The target is an OmpR/PhoB-type domain-containing protein from a Ktedonobacteraceae bacterium, possibly just one domain of it: MSQQFKYFQLHPLLAETTHLILNYDQGILSLVVGEEILEQQLLSPSEMYVIDALLKNYPEYCPYEAVLAAMTGKSIDACREKVLWGLEEGTVDVVMRPVRNLLGRCRLKLRPFGIEIKSLVHMGYLLVPLKRKSGARVNFSTLERVEKK

The starting design is a 67-residue minibinder: MSEEEYEEELDKFLKEFEKMAKIFLKLMRKAKKKKGDAAARKVYKEFLEFNKSVRKSIRKLSEKAEK

Predicted starting complex, target first:
Amino acid sequence: MSQQFKYFQLHPLLAETTHLILNYDQGILSLVVGEEILEQQLLSPSEMYVIDALLKNYPEYCPYEAVLAAMTGKSIDACREKVLWGLEEGTVDVVMRPVRNLLGRCRLKLRPFGIEIKSLVHMGYLLVPLKRKSGARVNFSTLERVEKK
Amino acid sequence: MSEEEYEEELDKFLKEFEKMAKIFLKLMRKAKKKKGDAAARKVYKEFLEFNKSVRKSIRKLSEKAEK
């Protein structure tokens, strides 16, 4: 009965006609243009929670403590104190180490949607358009996926 | 603002932001060495306020691109 879906309009990350739909129950992220599903990815629970945090913060960057909170289930305030301690000691890389492998998997899951996770040194993570080797933006909202005309 | 213009402006902004973040961390660590942990934490709190300002600026730029 409860749908537990969330729709994300992420312009200018994605084109205006494009939405992401996250199915929390099944852990499925879908790229939708109009009524067409153009891409889907199955997310593990951990990947889902982190990707959800990234999407909810867009267009802002997602700070380190929010990613930690998403992964661990601990309060944002507790996670912020860990990040502060890491920055004071020069050990942020140690604090964030448990998240790095998970973020790597999240990056792989988001690439088919044309989305990249950019690391902002000492701050957190920002969703940006995935660029091809030529620097051109990957665009999934265009005609190769359109069946009409 | 076109999507290409947004990407260019965001990239320029993020490069400057990262330079500022490095400066804050140098100040924080210098404060720790000279005056101890309390001084470093005070600098870090200023860095957190800067981070909040940066996040708002990124959102504002994004809003221009939507129009």

The binder lays two helices across a site that includes the target's strand residues Leu120, Met123 and Leu126, a loop bearing Pro59, Glu60 and Tyr61, and a helical patch around Leu84, Leu87 and Glu88. All structures and binding effects here are computed, not measured, and may be mistaken. Each mutant is made from, and compared with, the best design so far. Mutated residues are always the binder's, and the residues they touch are the target's.

In which direction does predicted affinity move with phenylalanine in place of Tyr6 and aspartate in place of Glu18? Both sit in the first helix, Tyr6 against the target's Pro12 and Glu18 grazing Ser119 through Met123.

Result: Neither; affinity is likely unchanged. Phe6 keeps Pro12 and Asp18 stays peripheral, perhaps because both mutations conserve the chemistry. The pose shifts, trading some contacts for others.

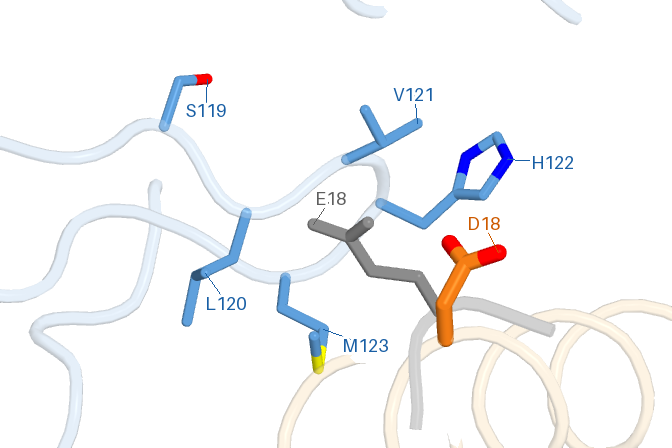
Aspartate in place of Glu18 near the target's Ser119 through Met123, with the old side chain gray, the new orange and target residues blue. Dashes in these pictures mark polar contacts in a single prediction; some don't hold up in repeat predictions, and the text doesn't count them.

Could glutamine in place of Leu48, a second-helix residue that brushes the target's Arg80, boost predicted binding?

Result: No, it likely stays level. Gln48 also just brushes Arg80, so polarity probably matters little here.

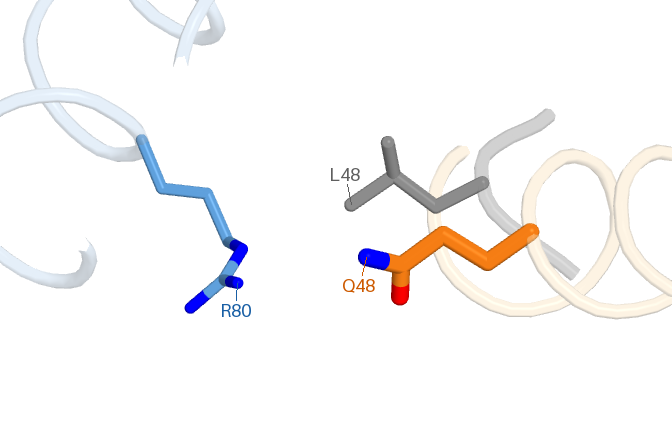
Glutamine in place of Leu48, with the target's Arg80.

With isoleucine in place of Tyr44 and tyrosine in place of Arg55, would you expect a stronger or weaker binder? Tyr44 rests on the target's Leu84 and Leu87, Arg55 on Glu60 and Tyr61.

Result: Neither; the prediction is comparable. Ile44 meets Leu87 and Glu88, while Tyr55 keeps both partners. Packing gained and lost elsewhere may cancel.

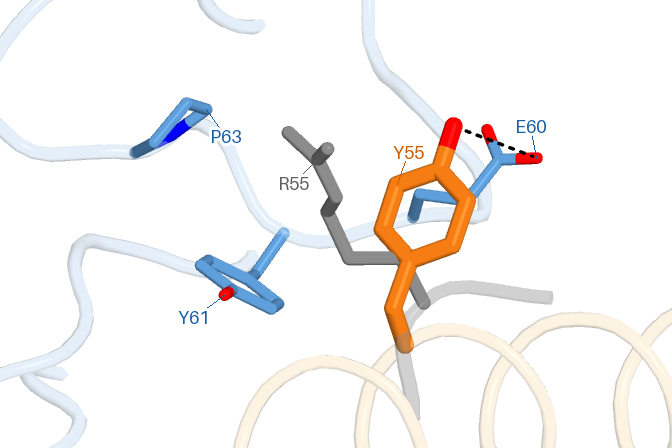
Tyrosine in place of Arg55, with the target's Glu60, Tyr61 and Pro63.

Do methionine in place of Phe47 and alanine in place of Ser62 weaken or strengthen modelled binding? Phe47 skims the target's Leu87, His122 and Met123, and Ser62 lies against Pro59.

Result: They strengthen it in the model, and both are kept. Met47 settles against His122 and Ala62 retains Pro59. Flexible methionine may fit better, and alanine suits both a helix and a nonpolar neighbour, but their shares are unknown.

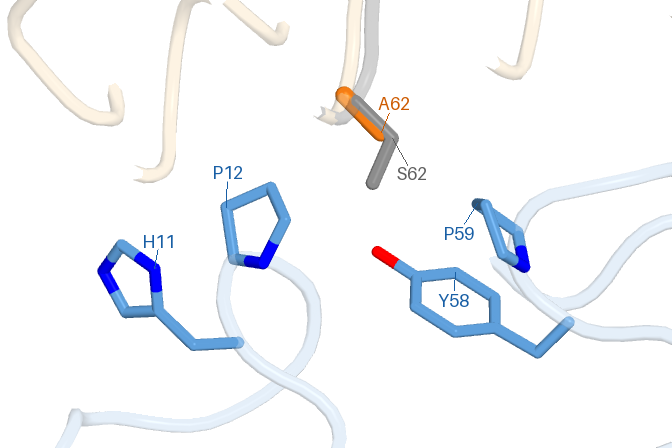
Alanine in place of Ser62, with the target's His11, Pro12, Tyr58 and Pro59.

Which way does predicted affinity go with tyrosine in place of both Leu10 and Glu18, and glutamine in place of Ala21? Leu10 contacts the target's Leu126, while the others lie loosely along Ser119 through Met123.

Result: Downward; affinity likely drops sharply. No reliable pose emerges, so the new contacts are unknown. Three larger side chains on one helix face may crowd the target.

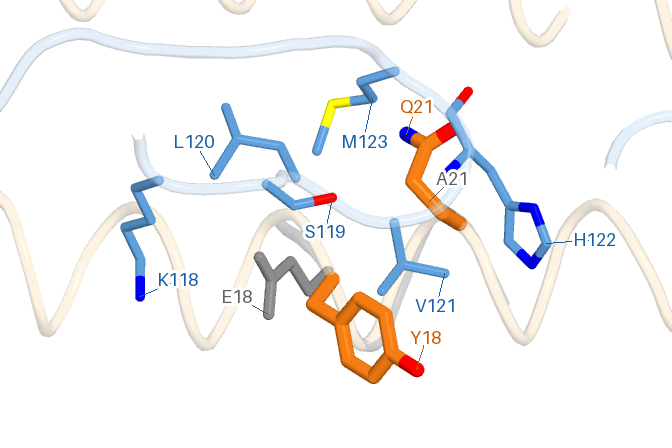
Tyrosine in place of Glu18 and glutamine in place of Ala21, overlaid on the earlier pose beside the target's Lys118 through Met123.

Could phenylalanine in place of Leu10, leucine in place of Tyr44 and methionine in place of Arg59 boost predicted binding? The old residues touch the target's Leu126, Leu87 and Pro59 respectively, and Arg59 also forms a salt bridge with Glu60.

Result: No, they likely reduce it. The pose shifts, with Phe10 on Val128, Leu44 on Leu84 and Leu87, and Met59 on Pro12. The binder's Glu3 and Tyr6 lose contacts, suggesting that the start of its first helix is unseated.

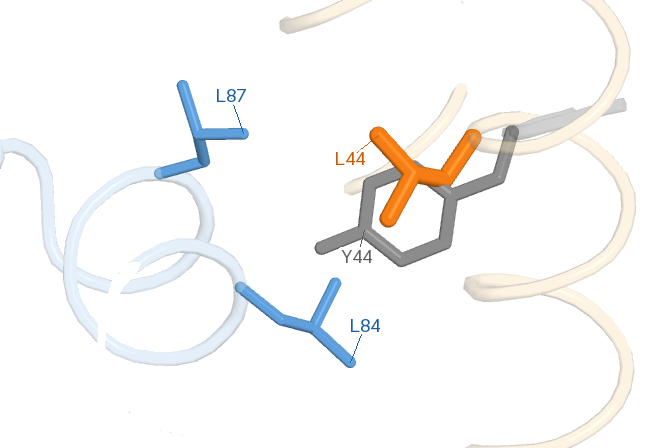
Leucine in place of Tyr44, the old binder overlaid on the new pose, with the target's Leu84 and Leu87.

Would you expect a stronger or weaker binder with tryptophan in place of Glu3? This glutamate hydrogen-bonds to the target's His11 and pairs with Arg137.

Result: Weaker, by prediction. Trp3 lies against Pro129, Ala136 and Arg137, but both its position and the binder's Glu7 lose salt bridges to Arg137. The added packing apparently fails to compensate in this design.

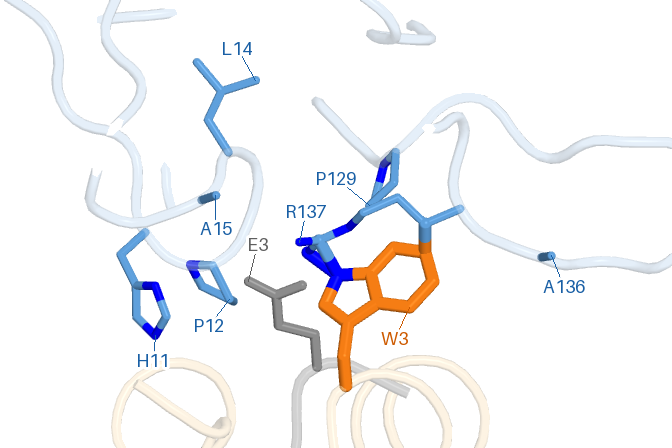
Tryptophan in place of Glu3, with target residues including His11, Pro129, Ala136 and Arg137.

Do isoleucine in place of Leu10 and methionine in place of Leu48 weaken or strengthen modelled binding? Leu10 rests on the target's Leu126, and Leu48 grazes Leu84.

Result: They weaken it in the model. Ile10 finds no lasting partner, Met48 only skims Tyr61 and Glu65, and the salt bridges to Arg137 vanish. Isoleucine branches nearer the backbone and may lack leucine's reach.

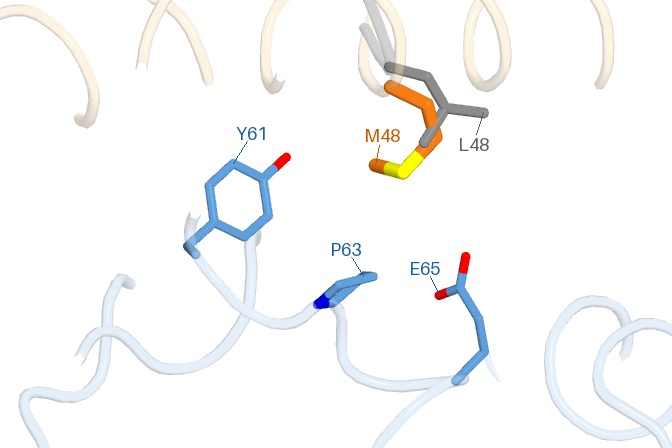
Methionine in place of Leu48, the old binder overlaid on the new pose, with the target's Tyr61, Pro63 and Glu65.

How does predicted affinity shift with glycine in place of Asn51, asparagine in place of Arg55 and leucine in place of Ile58? Asn51 and Ile58 lightly touch the target around Tyr61. Arg55 packs there, pairs with Glu60, and hydrogen-bonds to Asn57 and the Tyr61 backbone.

Result: Upward; affinity likely rises, and all three are kept. Gly51 makes little contact, Asn55 retains the packing and backbone bond without the salt bridge, and Leu58 nestles against Glu60 and Leu126. Together they may seat the second helix more snugly.

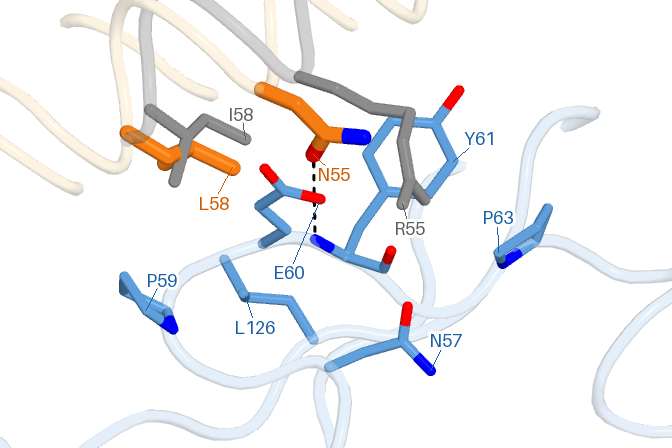
Asparagine in place of Arg55 and leucine in place of Ile58, with target residues including Glu60, Tyr61 and Leu126.

Could glutamine in place of Leu48, now with serine in place of Glu66, boost predicted binding? The old residues just reach the target's Arg80 and His11 respectively.

Result: Yes, it likely improves, and both are kept. Gln48 still brushes Arg80, and Ser66 skims His11 and Pro12, contacts too faint to explain the gain. Gln48 alone was neutral earlier, which points to Ser66, though the background has since changed.

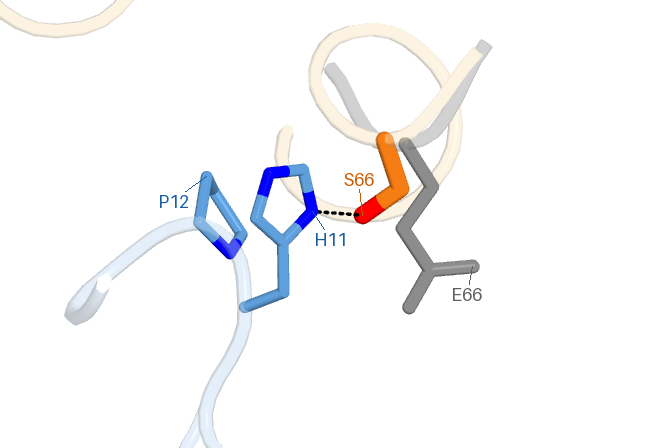
Serine in place of Glu66, with the target's His11 and Pro12.

Would you expect a stronger or weaker binder with glutamate in place of Met28, tyrosine in place of Arg41 and methionine in place of Ala65? Met28 covers the target's Leu87 and Glu88, Arg41 touches Leu84 and pairs with Glu81, and Ala65 meets Pro12.

Result: Weaker, by prediction. Glu28 hardly engages, Tyr41 keeps only Leu84, and Met65 keeps Pro12 while adding a backbone hydrogen bond to His11. Adding an acid and removing a base probably suits this acidic patch poorly.

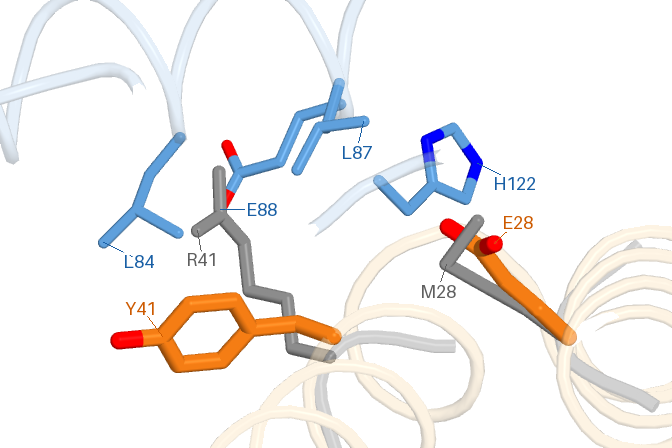
Glutamate in place of Met28 and tyrosine in place of Arg41, the old binder overlaid on the new pose, with the target's Leu84, Leu87, Glu88 and His122.

Does valine in place of Phe17, which lies against the target's Leu120 and Met123, weaken or strengthen modelled binding?

Result: It strengthens it in the model and is kept. Val17 touches only Met123, and other contacts disappear too, so the contacts do not explain the gain. The ring may have been too bulky.

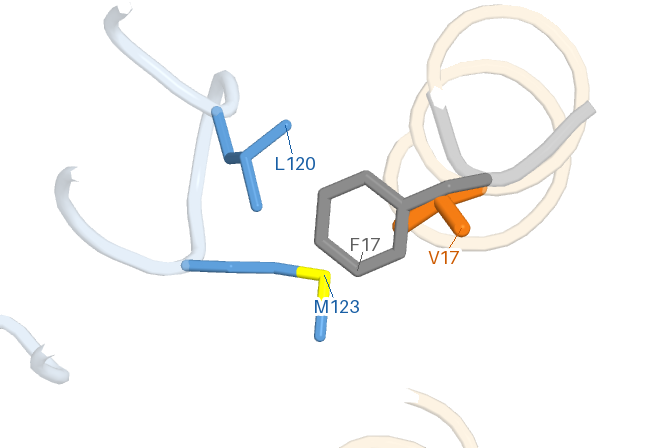
Valine in place of Phe17, with the target's Leu120 and Met123.

Which way does predicted affinity move with tryptophan in place of Tyr6, serine in place of Leu58 and leucine in place of Arg59? Tyr6 touches the target's Pro12 and Pro129 and hydrogen-bonds to Tyr58. Leu58 meets Glu60 and Leu126, while Arg59 rests on Pro59 and pairs with Glu60.

Result: Neither; affinity is likely unchanged. In a shifted pose, Trp6 spreads over Val128, Pro129 and Lys131, Ser58 keeps Leu126, and Leu59 meets Pro12 and Pro59. New packing may offset what is lost.

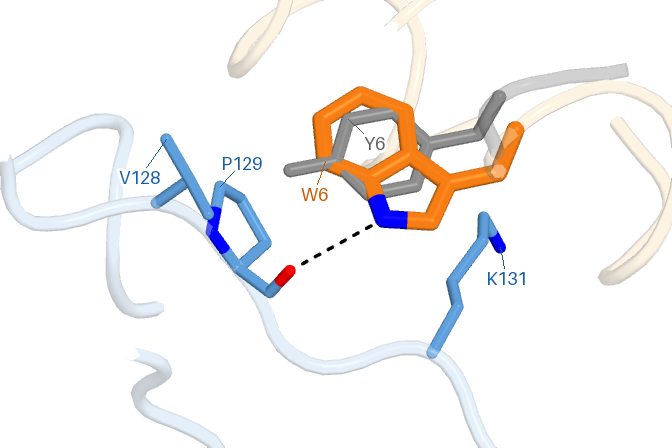
Tryptophan in place of Tyr6, the old binder overlaid on the new pose, with the target's Val128, Pro129 and Lys131.

Could glutamate in place of Ser2 and lysine in place of Leu58 boost predicted binding? Ser2, in a loop, has no regular partner, while Leu58 sits against the target's Glu60 and Leu126.

Result: No, they likely reduce it greatly. Glu2 remains free, Lys58 only grazes Leu126 and its neighbours, and the binder's Tyr6 leaves both target prolines. A long, charged side chain beside nonpolar Leu126 is the likelier cause, though it is not tested alone.

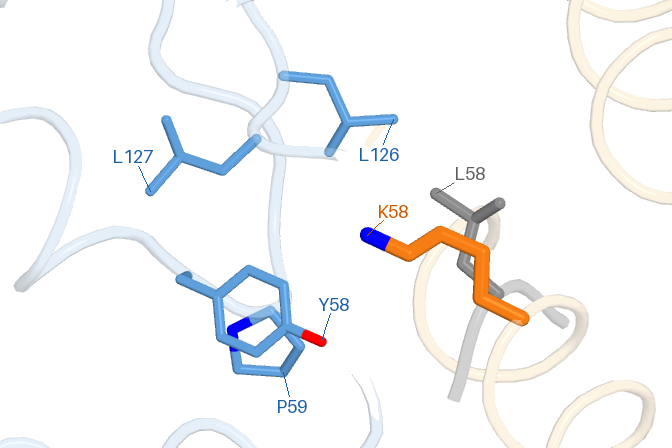
Lysine in place of Leu58, the old binder overlaid on the new pose, with the target's Tyr58, Pro59, Leu126 and Leu127.

Would you expect a stronger or weaker binder with leucine in place of Tyr6, glutamine in place of Glu18 and tyrosine in place of Lys32? Tyr6 engages the target's Pro12, Tyr58 and Pro129, Glu18 skims Ser119 through Val121, and Lys32 pairs with Glu88 and Glu89.

Result: Neither; the prediction is comparable. Leu6 keeps only Pro12, and Tyr32 trades salt bridges for a hydrogen bond to Glu89. Gln18 may compensate by packing on Leu120 and Val121 and bonding to the latter's backbone.

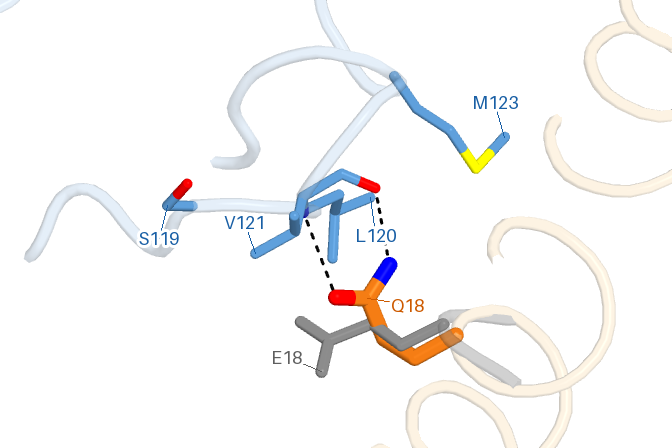
Glutamine in place of Glu18, with the target's Ser119, Leu120, Val121 and Met123.

Do threonine in place of Glu3 and phenylalanine in place of both Leu14 and Asn55 weaken or strengthen modelled binding? Glu3 now has no lasting partner, Leu14 sits among the target's Lys118, Leu120 and Leu126, and Asn55 lies on Glu60 and Tyr61, bonding to the Tyr61 backbone.

Result: They weaken it in the model. Thr3 stays free, Phe14 adds Val128, and Phe55 loses the backbone bond. Both rings press on Leu120 and Leu126 and may crowd that surface, while the binder's Tyr6 loses its packing.

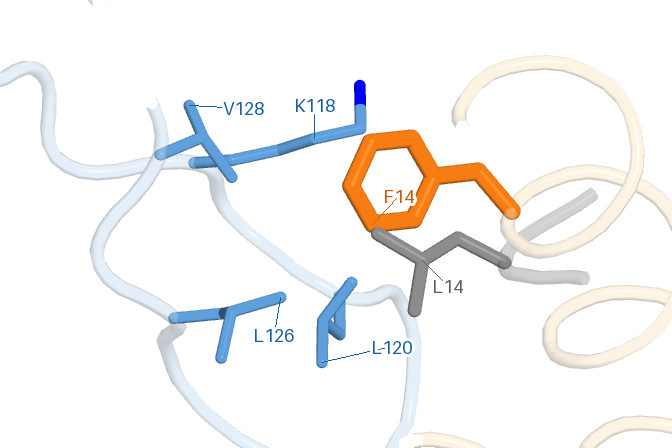
Phenylalanine in place of Leu14, with the target's Lys118, Leu120, Leu126 and Val128.

In which direction does lysine in place of Leu25, which contacts the target's Leu87 and His122, shift predicted affinity?

Result: Neither; affinity is likely unchanged. Lys25 lets go of Leu87 but keeps His122, its hydrocarbon stem perhaps standing in for leucine.

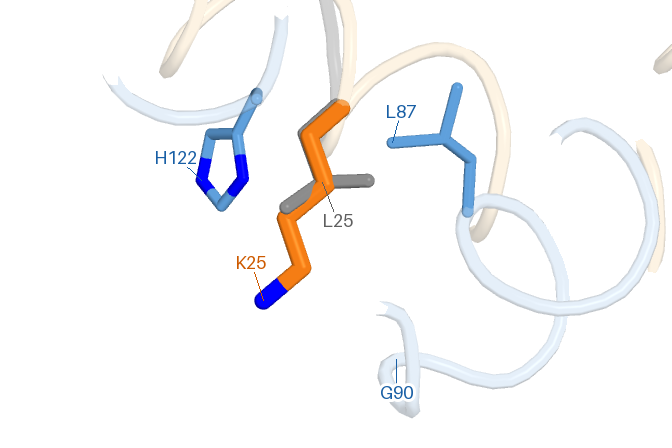
Lysine in place of Leu25, with the target's Leu87, Gly90 and His122.

Could lysine in place of Glu3 and asparagine in place of Leu58 boost predicted binding? Glu3 is unengaged, and Leu58 rests on the target's Glu60 and Leu126.

Result: No, it likely stays level. Lys3 reaches Pro129, while Asn58 only brushes Pro59 through Tyr61 and Leu126. Position 58 seems to tolerate compact, uncharged side chains, though Lys3 could mask a loss.

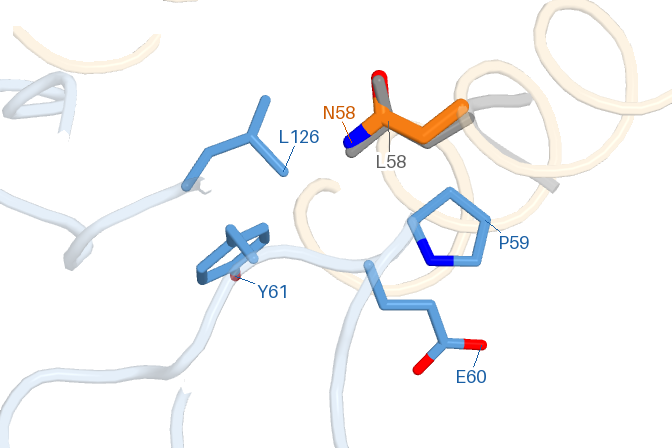
Asparagine in place of Leu58, with the target's Pro59, Glu60, Tyr61 and Leu126.

The best design overall carries Val17, Met47, Gln48, Gly51, Asn55, Leu58, Ala62 and Ser66. It is predicted to bind far better than the start, with a confidently modelled interface: MSEEEYEEELDKFLKEVEKMAKIFLKLMRKAKKKKGDAAARKVYKEMQEFGKSVNKSLRKLAEKASK

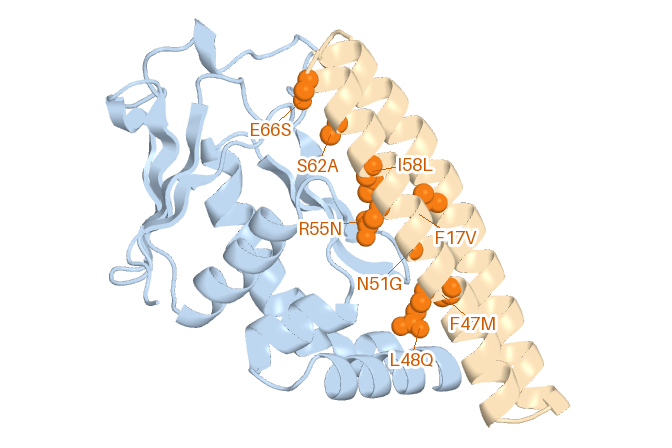
The whole final complex, target pale blue and binder pale orange, with side chains that differ from the start as orange spheres.

Against the target's strands, the predictions favor moderately sized nonpolar side chains: the binder's Leu10 on Val128, Leu14 on Leu120 and Leu126, and Val17 and Ala21 on Met123, with Met47 on neighbouring His122. Along the target's Pro59 to Tyr61 loop, they favor Asn55 bonding to the backbone, a compact uncharged residue such as leucine at 58, and small Ala62. At the target's helical patch, the binder's Met28 and Tyr44 cover Leu87, while Lys32 and Arg41 complement the surrounding glutamates. Binder positions 6, 25 and 32 appear more forgiving.

The predictions disfavor tryptophan at binder position 3 and, with less certainty because the mutations come in groups, replacing Leu10, crowding the strands with aromatic rings, glutamate at 28 and lysine at 58. Fit appears to matter more to this target than added bulk or extra contacts.